# Reading the interface between a minibinder and a Vagococcus RNA ligase family protein

The target was a 2'-5' RNA ligase family protein from Vagococcus, possibly a single domain of it. The binding site lay along one of its helices and took in nearby loops and a strand near the C-terminus.

Target sequence: MIILKRSLLWLPEFVEDEKVQQLRLHYDPLGSKIGPHLTFVFPFESPLTNEAIIGHMAHVLETVQPFEVVFSGVTGDWPSGYLYLNVKKGNDQLIALHDQLYQGLLSPYLWRECHYLPHITLGKTDDYEVFQEVLAKTQQWQPSYTINLQSIVLETIAEDQSSVIEYVHYLGDPC

Starting minibinder, 80 residues: SRRLRRAITRNLRKHPPQTEEDMAEVYALFGKILFILSDPARAKSPEGKAEMRRLLQEMAEIPDTYDPELMAKAERIISQ

In silico complex, binder last:
Amino acid sequence: MIILKRSLLWLPEFVEDEKVQQLRLHYDPLGSKIGPHLTFVFPFESPLTNEAIIGHMAHVLETVQPFEVVFSGVTGDWPSGYLYLNVKKGNDQLIALHDQLYQGLLSPYLWRECHYLPHITLGKTDDYEVFQEVLAKTQQWQPSYTINLQSIVLETIAEDQSSVIEYVHYLGDPC
Amino acid sequence: SRRLRRAITRNLRKHPPQTEEDMAEVYALFGKILFILSDPARAKSPEGKAEMRRLLQEMAEIPDTYDPELMAKAERIISQ
């Protein structure tokens, strides 16, 4: 029995600015392991095969079309020390996808004790003074990015926390 | 490939697997078909088509996952 750690996520392409990734490389311990991402199904350990998860994704996502998402606004959570880039437009649609992807095959892995808030993690710190400084700087930055959600990926997370993309599911009818 | 994906999805929504074990097996068979479809050369090859038919037949053998009309449509799509 092989137990692997997987997630389902979106890897939005932040063109040219790269400030999101620059911040993550500096403030997010995972910044060098994976690019900016929005998670639909959080990391879970499971003996499920990649093929089973892929079939589940295709079943859930068959009727889902691509849609526009606007990332805007930065919030922080203390004492966790996380800093988040929030979703302004497309939030309810992202929540619906999260809920749908956790139905059926993946329902045993739903983390029922937390509300799902779509976001991209910008960083994490245990130092409150650093947290306050970074939060203030990122809120003055006033980011706004419009990116279409076109695909959802299956990721395997290795023990060194590196990311292996196993499959890409494209939404809608690709041209 | 879109047509095949839709045919299988419709069958599975109409006849959802009843146990976690059957669900994992059905979705694994579907995922294997999707892997073949992701490579157009393999999907068009006689070997790829034969493998997809075999996988579809295995899916049809799982209890309560079979609609003969939808599965026959899926087989016709594979043969194109």
């Amino acid at each position: 029995m092989i137990i692997l750690k997987r997630s389902l996520l979106w890897l939005p392409e932040f063109v040219e600015d790269e400030k999101v990734q620059q911040l993550r490389l500096h403030y997010d311990p995972l910044g060098s392991k994976i690019g900016p991402h929005l998670t639909f199904v959080f990391p879970f350990e499971s003996p499920l095969t990649n093929e089973a998860i892929i079939g589940h994704m295709a079943h859930v996502l068959e009727t889902v079309q691509p849609f526009e998402v606007v990332f805007s606004g930065v919030t922080g959570d203390w004492p966790s020390g996380y800093l988040y880039l929030n979703v302004k437009k497309g939030n309810d649609q992202l929540i619906a996808l999260h809920d749908q992807l956790y139905q059926g095959l993946l329902s045993p892995y739903l983390w029922r004790e937390c509300h799902y808030l779509p976001h991209i993690t910008l960083g994490k710190t245990d130092d409150y003074e650093v947290f306050q400084e970074v939060l203030a700087k990122t809120q003055q930055w006033q980011p706004s990015y419009t990116i279409n959600l076109q695909s959802i990926v299956l990721e395997t997370i290795a023990e060194d926390q590196s990311s292996v993309i196993e499959y890409v599911h494209y939404l809608g009818d690709p041209c | 490939s879109r047509r095949l994906r839709r045919a299988i999805t419709r069958n599975l929504r109409k006849h959802p697997p009843q146990t976690e074990e059957d669900m994992a097996e059905v979705y694994a068979l579907f995922g294997k078909i999707l892997f073949i479809l992701s490579d157009p050369a393999r999907a068009k090859s006689p070997e790829g088509k034969a493998e997809m038919r075999r996988l579809l037949q295995e899916m049809a053998e799982i209890p309560d996952t079979y609609d003969p009309e939808l599965m026959a449509k899926a087989e016709r799509i594979i043969s194109q």

No binder here was made or tested, and both the structures and the binding effects were computed.

Binder helix 2 lay against the target helix around E51 to H59, while binder helix 1 reached H59, E62 and the target's C-terminal tail. A script chose the changes. Each mutant was built from and compared with the best design so far, called the current lead. Changes always refer to binder positions.

## Helix 2 against the target helix

Y27F was predicted to leave affinity about unchanged. The binder's Y27 rested against target A52, G55, H56, H59 and L105 and hydrogen bonded to H59. Phenylalanine, which lacks the hydroxyl, kept the packing and lost the bond, while binder R6 gained contact with target E62. The ring seemed sufficient in this background, and the starting design remained the current lead.

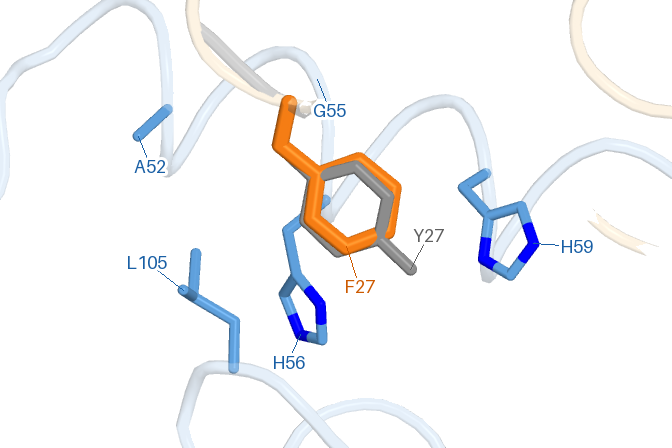
Y27F beside target A52, G55, H56, H59 and L105, with the old side chain gray, the new one orange and target residues blue. The close-ups each come from a single predicted structure, whose polar contacts are dashed; a bond that most other predictions lack is treated as absent in the text.

For F30L, predicted affinity was far lower than the current lead's. The binder's F30 covered target G55 and A58, whereas leucine reached only G55, and the hydrogen bond from Y27 to target H59 also disappeared. Glycine and alanine leave a shallow patch on a helix, which a broad ring probably covered better than a branched side chain could.

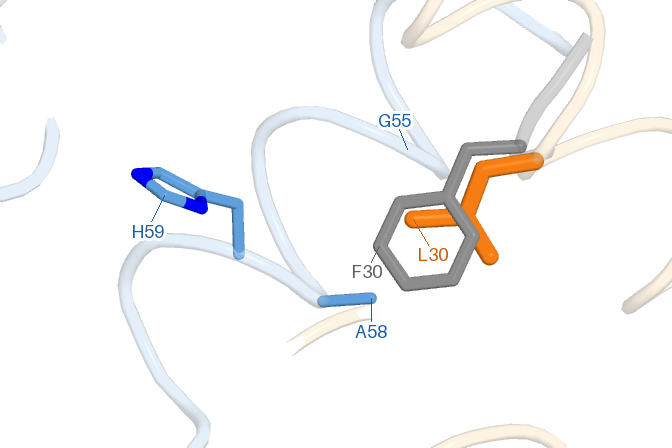
F30L with target G55, A58 and H59.

In the calculations, Y27P was predicted to weaken binding greatly. The mutant could not be placed on the target with confidence, so its contacts could not be read. Proline removes the aromatic ring and lacks the backbone NH that a helix needs, and either could have been responsible.

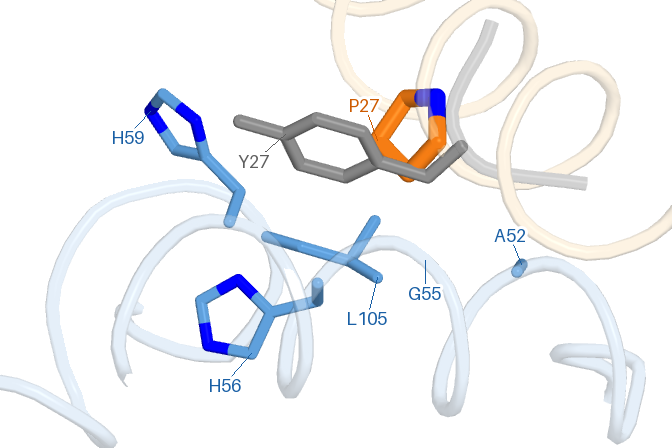
Y27P with target A52, G55, H56, H59 and L105.

Modelling estimated that L34M boosted binding. Leucine on helix 2 had touched target I54, while methionine settled against A58. Binder R5 also gained a hydrogen bond to the backbone of target G172. A longer, flexible side chain plausibly fitted this nonpolar patch better. This mutant became the current lead.

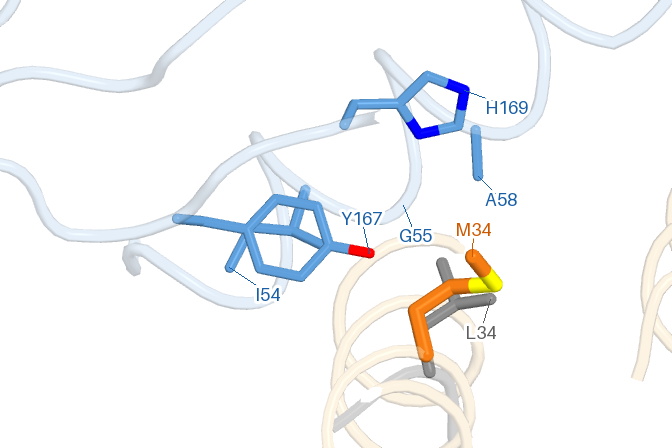
L34M with target I54, G55, A58, Y167 and H169.

Y27F, applied to this new lead, yielded a looser predicted binder. Again the ring kept its neighbors and the hydrogen bond to target H59 was lost, but no new contact appeared elsewhere. The hydroxyl seemed to contribute here, so Y27 stayed.

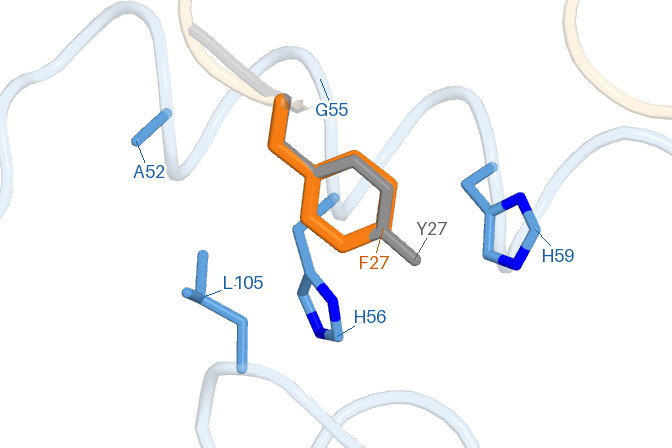
Y27F with target A52, G55, H56, H59 and L105.

With Y27W+M34Y as the challenger, the current lead was predicted to be the better binder by a wide margin. Tryptophan kept tyrosine's packing partners but made no hydrogen bond to target H59. Y34 touched target Y167 as well as A58. On helix 1, R5 met target P174 but lost its bond to G172, and T9 lost contact with E62. The larger rings may have shifted the binder, though neither change could be blamed individually.

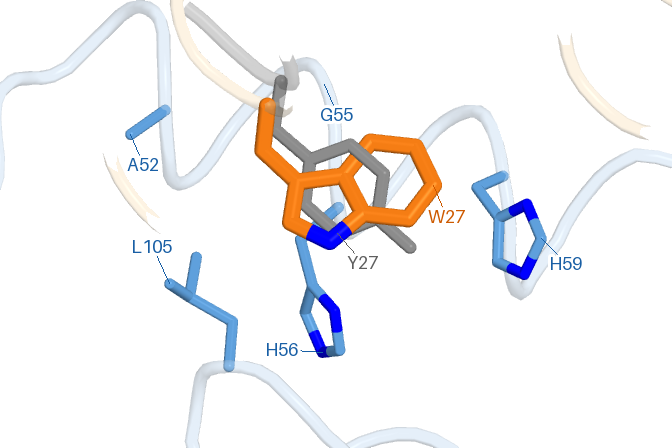
Y27W, from Y27W+M34Y, with target A52, G55, H56, H59 and L105.

## Position 5 and the surface near E51

R5N+F35L was predicted to raise affinity. On helix 1, R5 had formed a salt bridge with target E62 and a hydrogen bond to G172. Asparagine gave up both and lay against A58 and E62, while binder R2 gained contact with G172. On helix 2, leucine kept the contacts of F35 with target E51 and I54 but lost the one with Y167.

Smaller side chains may have let the helices seat more comfortably, but the contacts did not clearly explain the gain, and neither change was tried alone. Both joined L34M in the current lead.

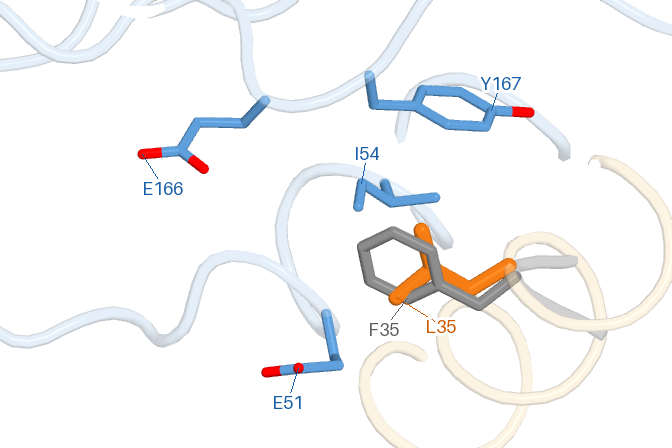
F35L, from R5N+F35L, with target E51, I54, E166 and Y167.

For N5L, computed affinity was lower than the current lead's. Leucine touched target A58 and E62 just as asparagine had. Binder M34 gained contact with target I54, and R2 lost contact with G172. The side chains are similar in size, so a polar amide may simply have been a better neighbor for the charged E62. N5 was retained.

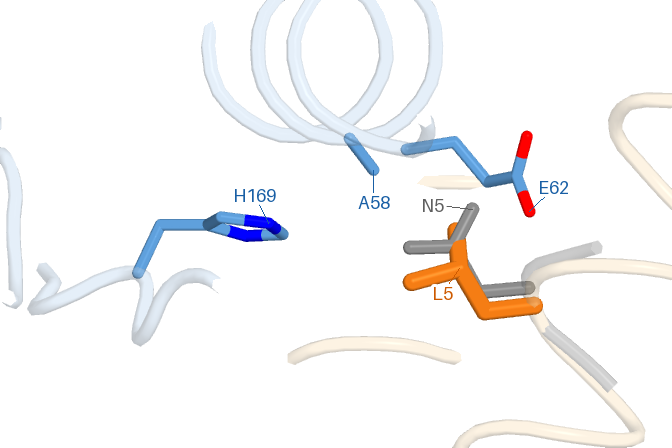
N5L with target A58, E62 and H169.

In the calculations, G31S+L35V was predicted to weaken binding. The binder's G31, on helix 2, had only grazed target E51, I54 and G55, and L35 had rested on E51 and I54. The mutant bound in a different pose, with S31 hydrogen bonding to target T49, including its backbone, and V35 just brushing L105. Crowding at position 31 or shorter reach at 35 could have dislodged the helix. The pair was dropped despite its new hydrogen bonds.

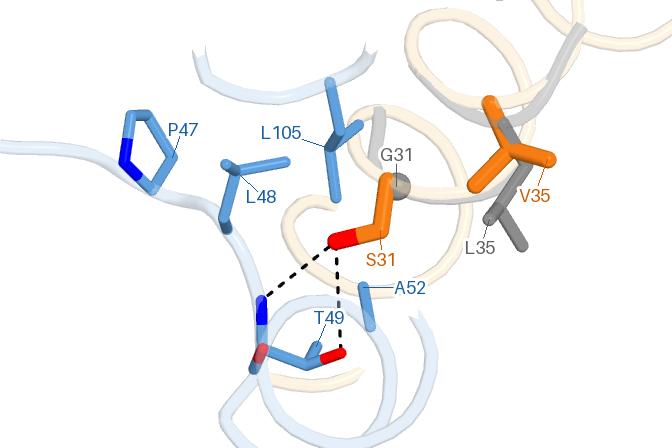
G31S+L35V with target P47, L48, T49, A52 and L105, the old binder laid onto the new pose.

## Around H59 and the middle of helix 2

Modelling estimated that T9S+Y27F did not appreciably change binding. T9, on helix 1, had touched target H59 and E62, while serine, a methyl group smaller, kept only E62. F27 again packed without the hydrogen bond. Elsewhere, binder R2 met target P174 and R13 formed a salt bridge with E62. These gains may have offset the losses, and the current lead stayed.

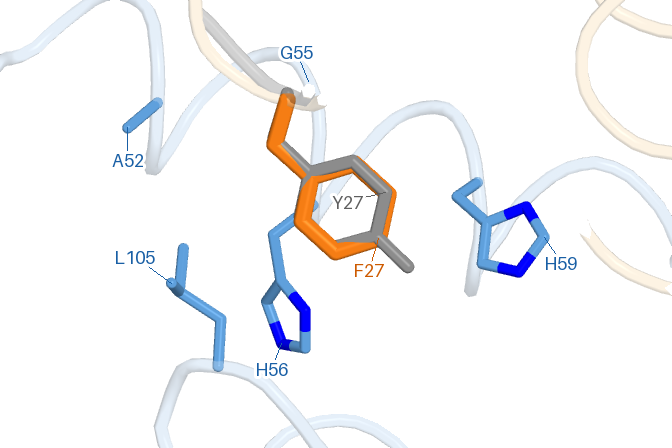
Y27F, from T9S+Y27F, with target A52, G55, H56, H59 and L105.

G31L, applied to the current lead, yielded a far looser predicted binder. Glycine had sat close to target E51, I54 and G55, but the leucine mutant took a different pose in which position 31 only skimmed L48. Both mutants with a side chain here had moved, which suggested that glycine let the two helices approach closely. Light contact need not mean spare room.

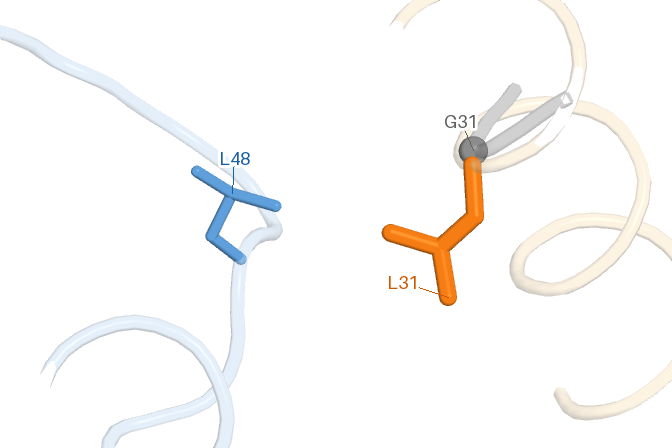
G31L with target L48, the old binder laid onto the new pose.

With Y27F alone as the challenger, the current lead was predicted to remain the better binder. The ring again covered the same target surface without bonding to H59. The result echoed that on the L34M background and supported a role for the hydroxyl, although some backgrounds had tolerated its loss.

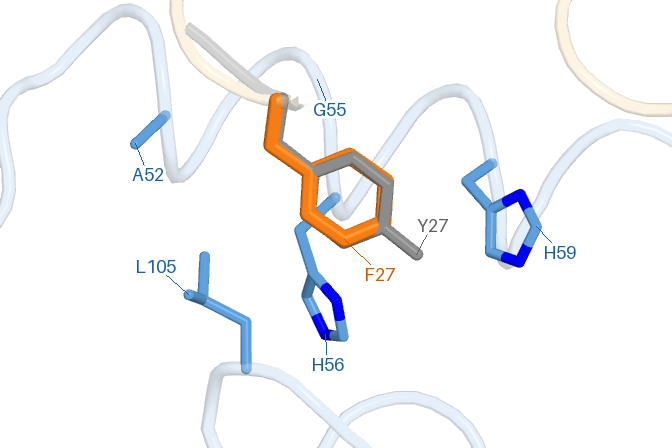
Y27F with target A52, G55, H56, H59 and L105.

## The arginines of helix 1 and the surface near A52

R2M was predicted to keep affinity about the same. In the current lead, R2 hydrogen bonded to the backbone of target Y170 and touched G172. Methionine lost the bond but lay along G172, D173 and P174, while binder L35 lost contact with target E51. Packing against the tail apparently could stand in for the polar contact. With no clear gain, R2 stayed.

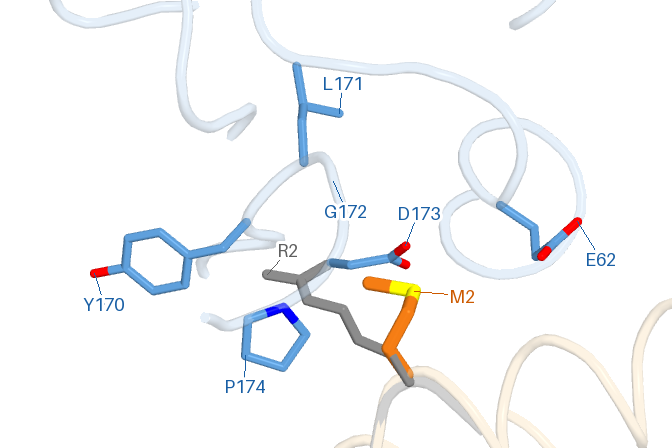
R2M with target E62, Y170, L171, G172, D173 and P174.

For R13Q, predicted affinity was similar to the current lead's. R13 had rested on target H59 and hydrogen bonded to its backbone, whereas the shorter glutamine scarcely reached it. Binder N5 gained a hydrogen bond to the backbone of target A58, and L35 lost contact with E51. The arginine's bond seemed replaceable, but the change was not adopted.

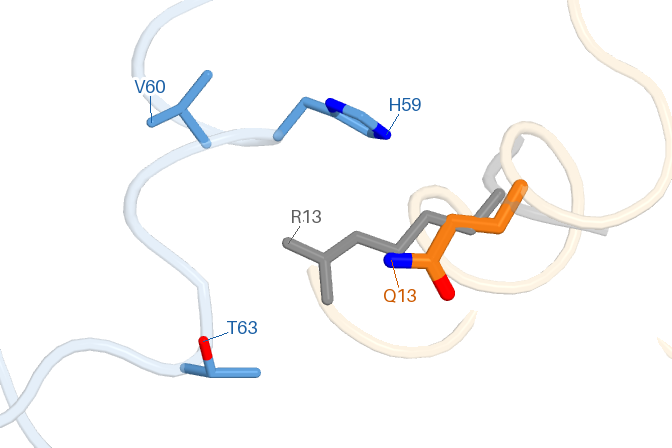
R13Q with target H59, V60 and T63.

In the calculations, Y27F+A28V was predicted to weaken binding greatly. The binder's A28 had fitted against target E51 and A52, next to the patch under Y27, and the mutant had no reliable pose. Y27F alone had never been so damaging, which cast suspicion on valine, a bulkier residue that is less comfortable in helices. A28V was not tried alone, however.

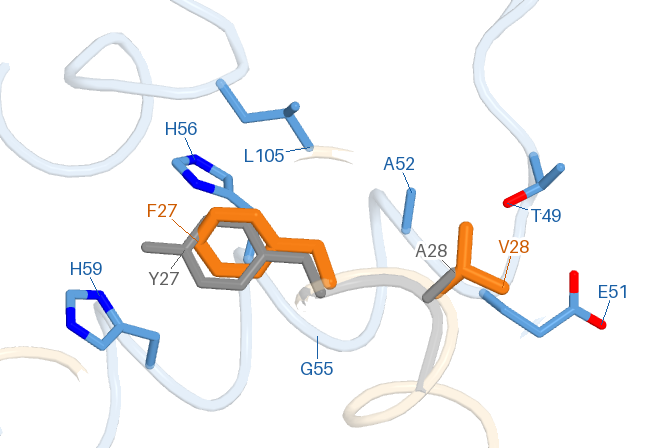
Y27F+A28V with target T49, E51, A52, G55, H56, H59 and L105, the mutant laid onto the earlier design's pose.

## The interface as a whole

The best design carried R5N+L34M+F35L. It was predicted to bind far better than the starting design, and its interface was modelled with confidence.

Final sequence: SRRLNRAITRNLRKHPPQTEEDMAEVYALFGKIMLILSDPARAKSPEGKAEMRRLLQEMAEIPDTYDPELMAKAERIISQ

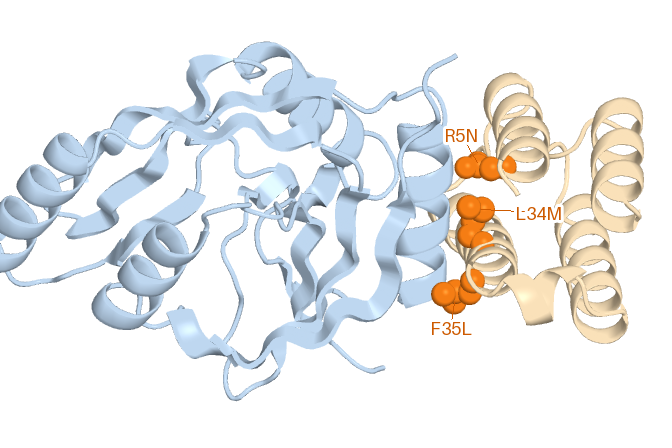
The final complex, with the target pale blue, the binder pale orange and the side chains that differ from the start as orange spheres.

The predictions favored a binder whose helix 2 lay close against the target helix. They favored tyrosine at 27, covering target A52, G55, H56 and L105 and bonding to H59, and phenylalanine at 30 over G55, A58 and H59. Methionine suited position 34, finally resting on target A58 and Y167. Leucine at 35, against target E51 and I54, was favored together with a compact, polar asparagine at 5, beside A58 and E62.

Positions 2 and 13 tolerated the substitutions tried, as did 9 within a paired change. Binder M23 on target G104 and L105, K32 on E51, and R6 with its salt bridge to E62 completed the interface but were never varied.

The predictions argued against proline at 27, leucine at 5 or 30, and the combination of tryptophan at 27 with tyrosine at 34. Where the helices came closest, they favored avoiding added bulk by keeping glycine at 31 and, less certainly, alanine at 28.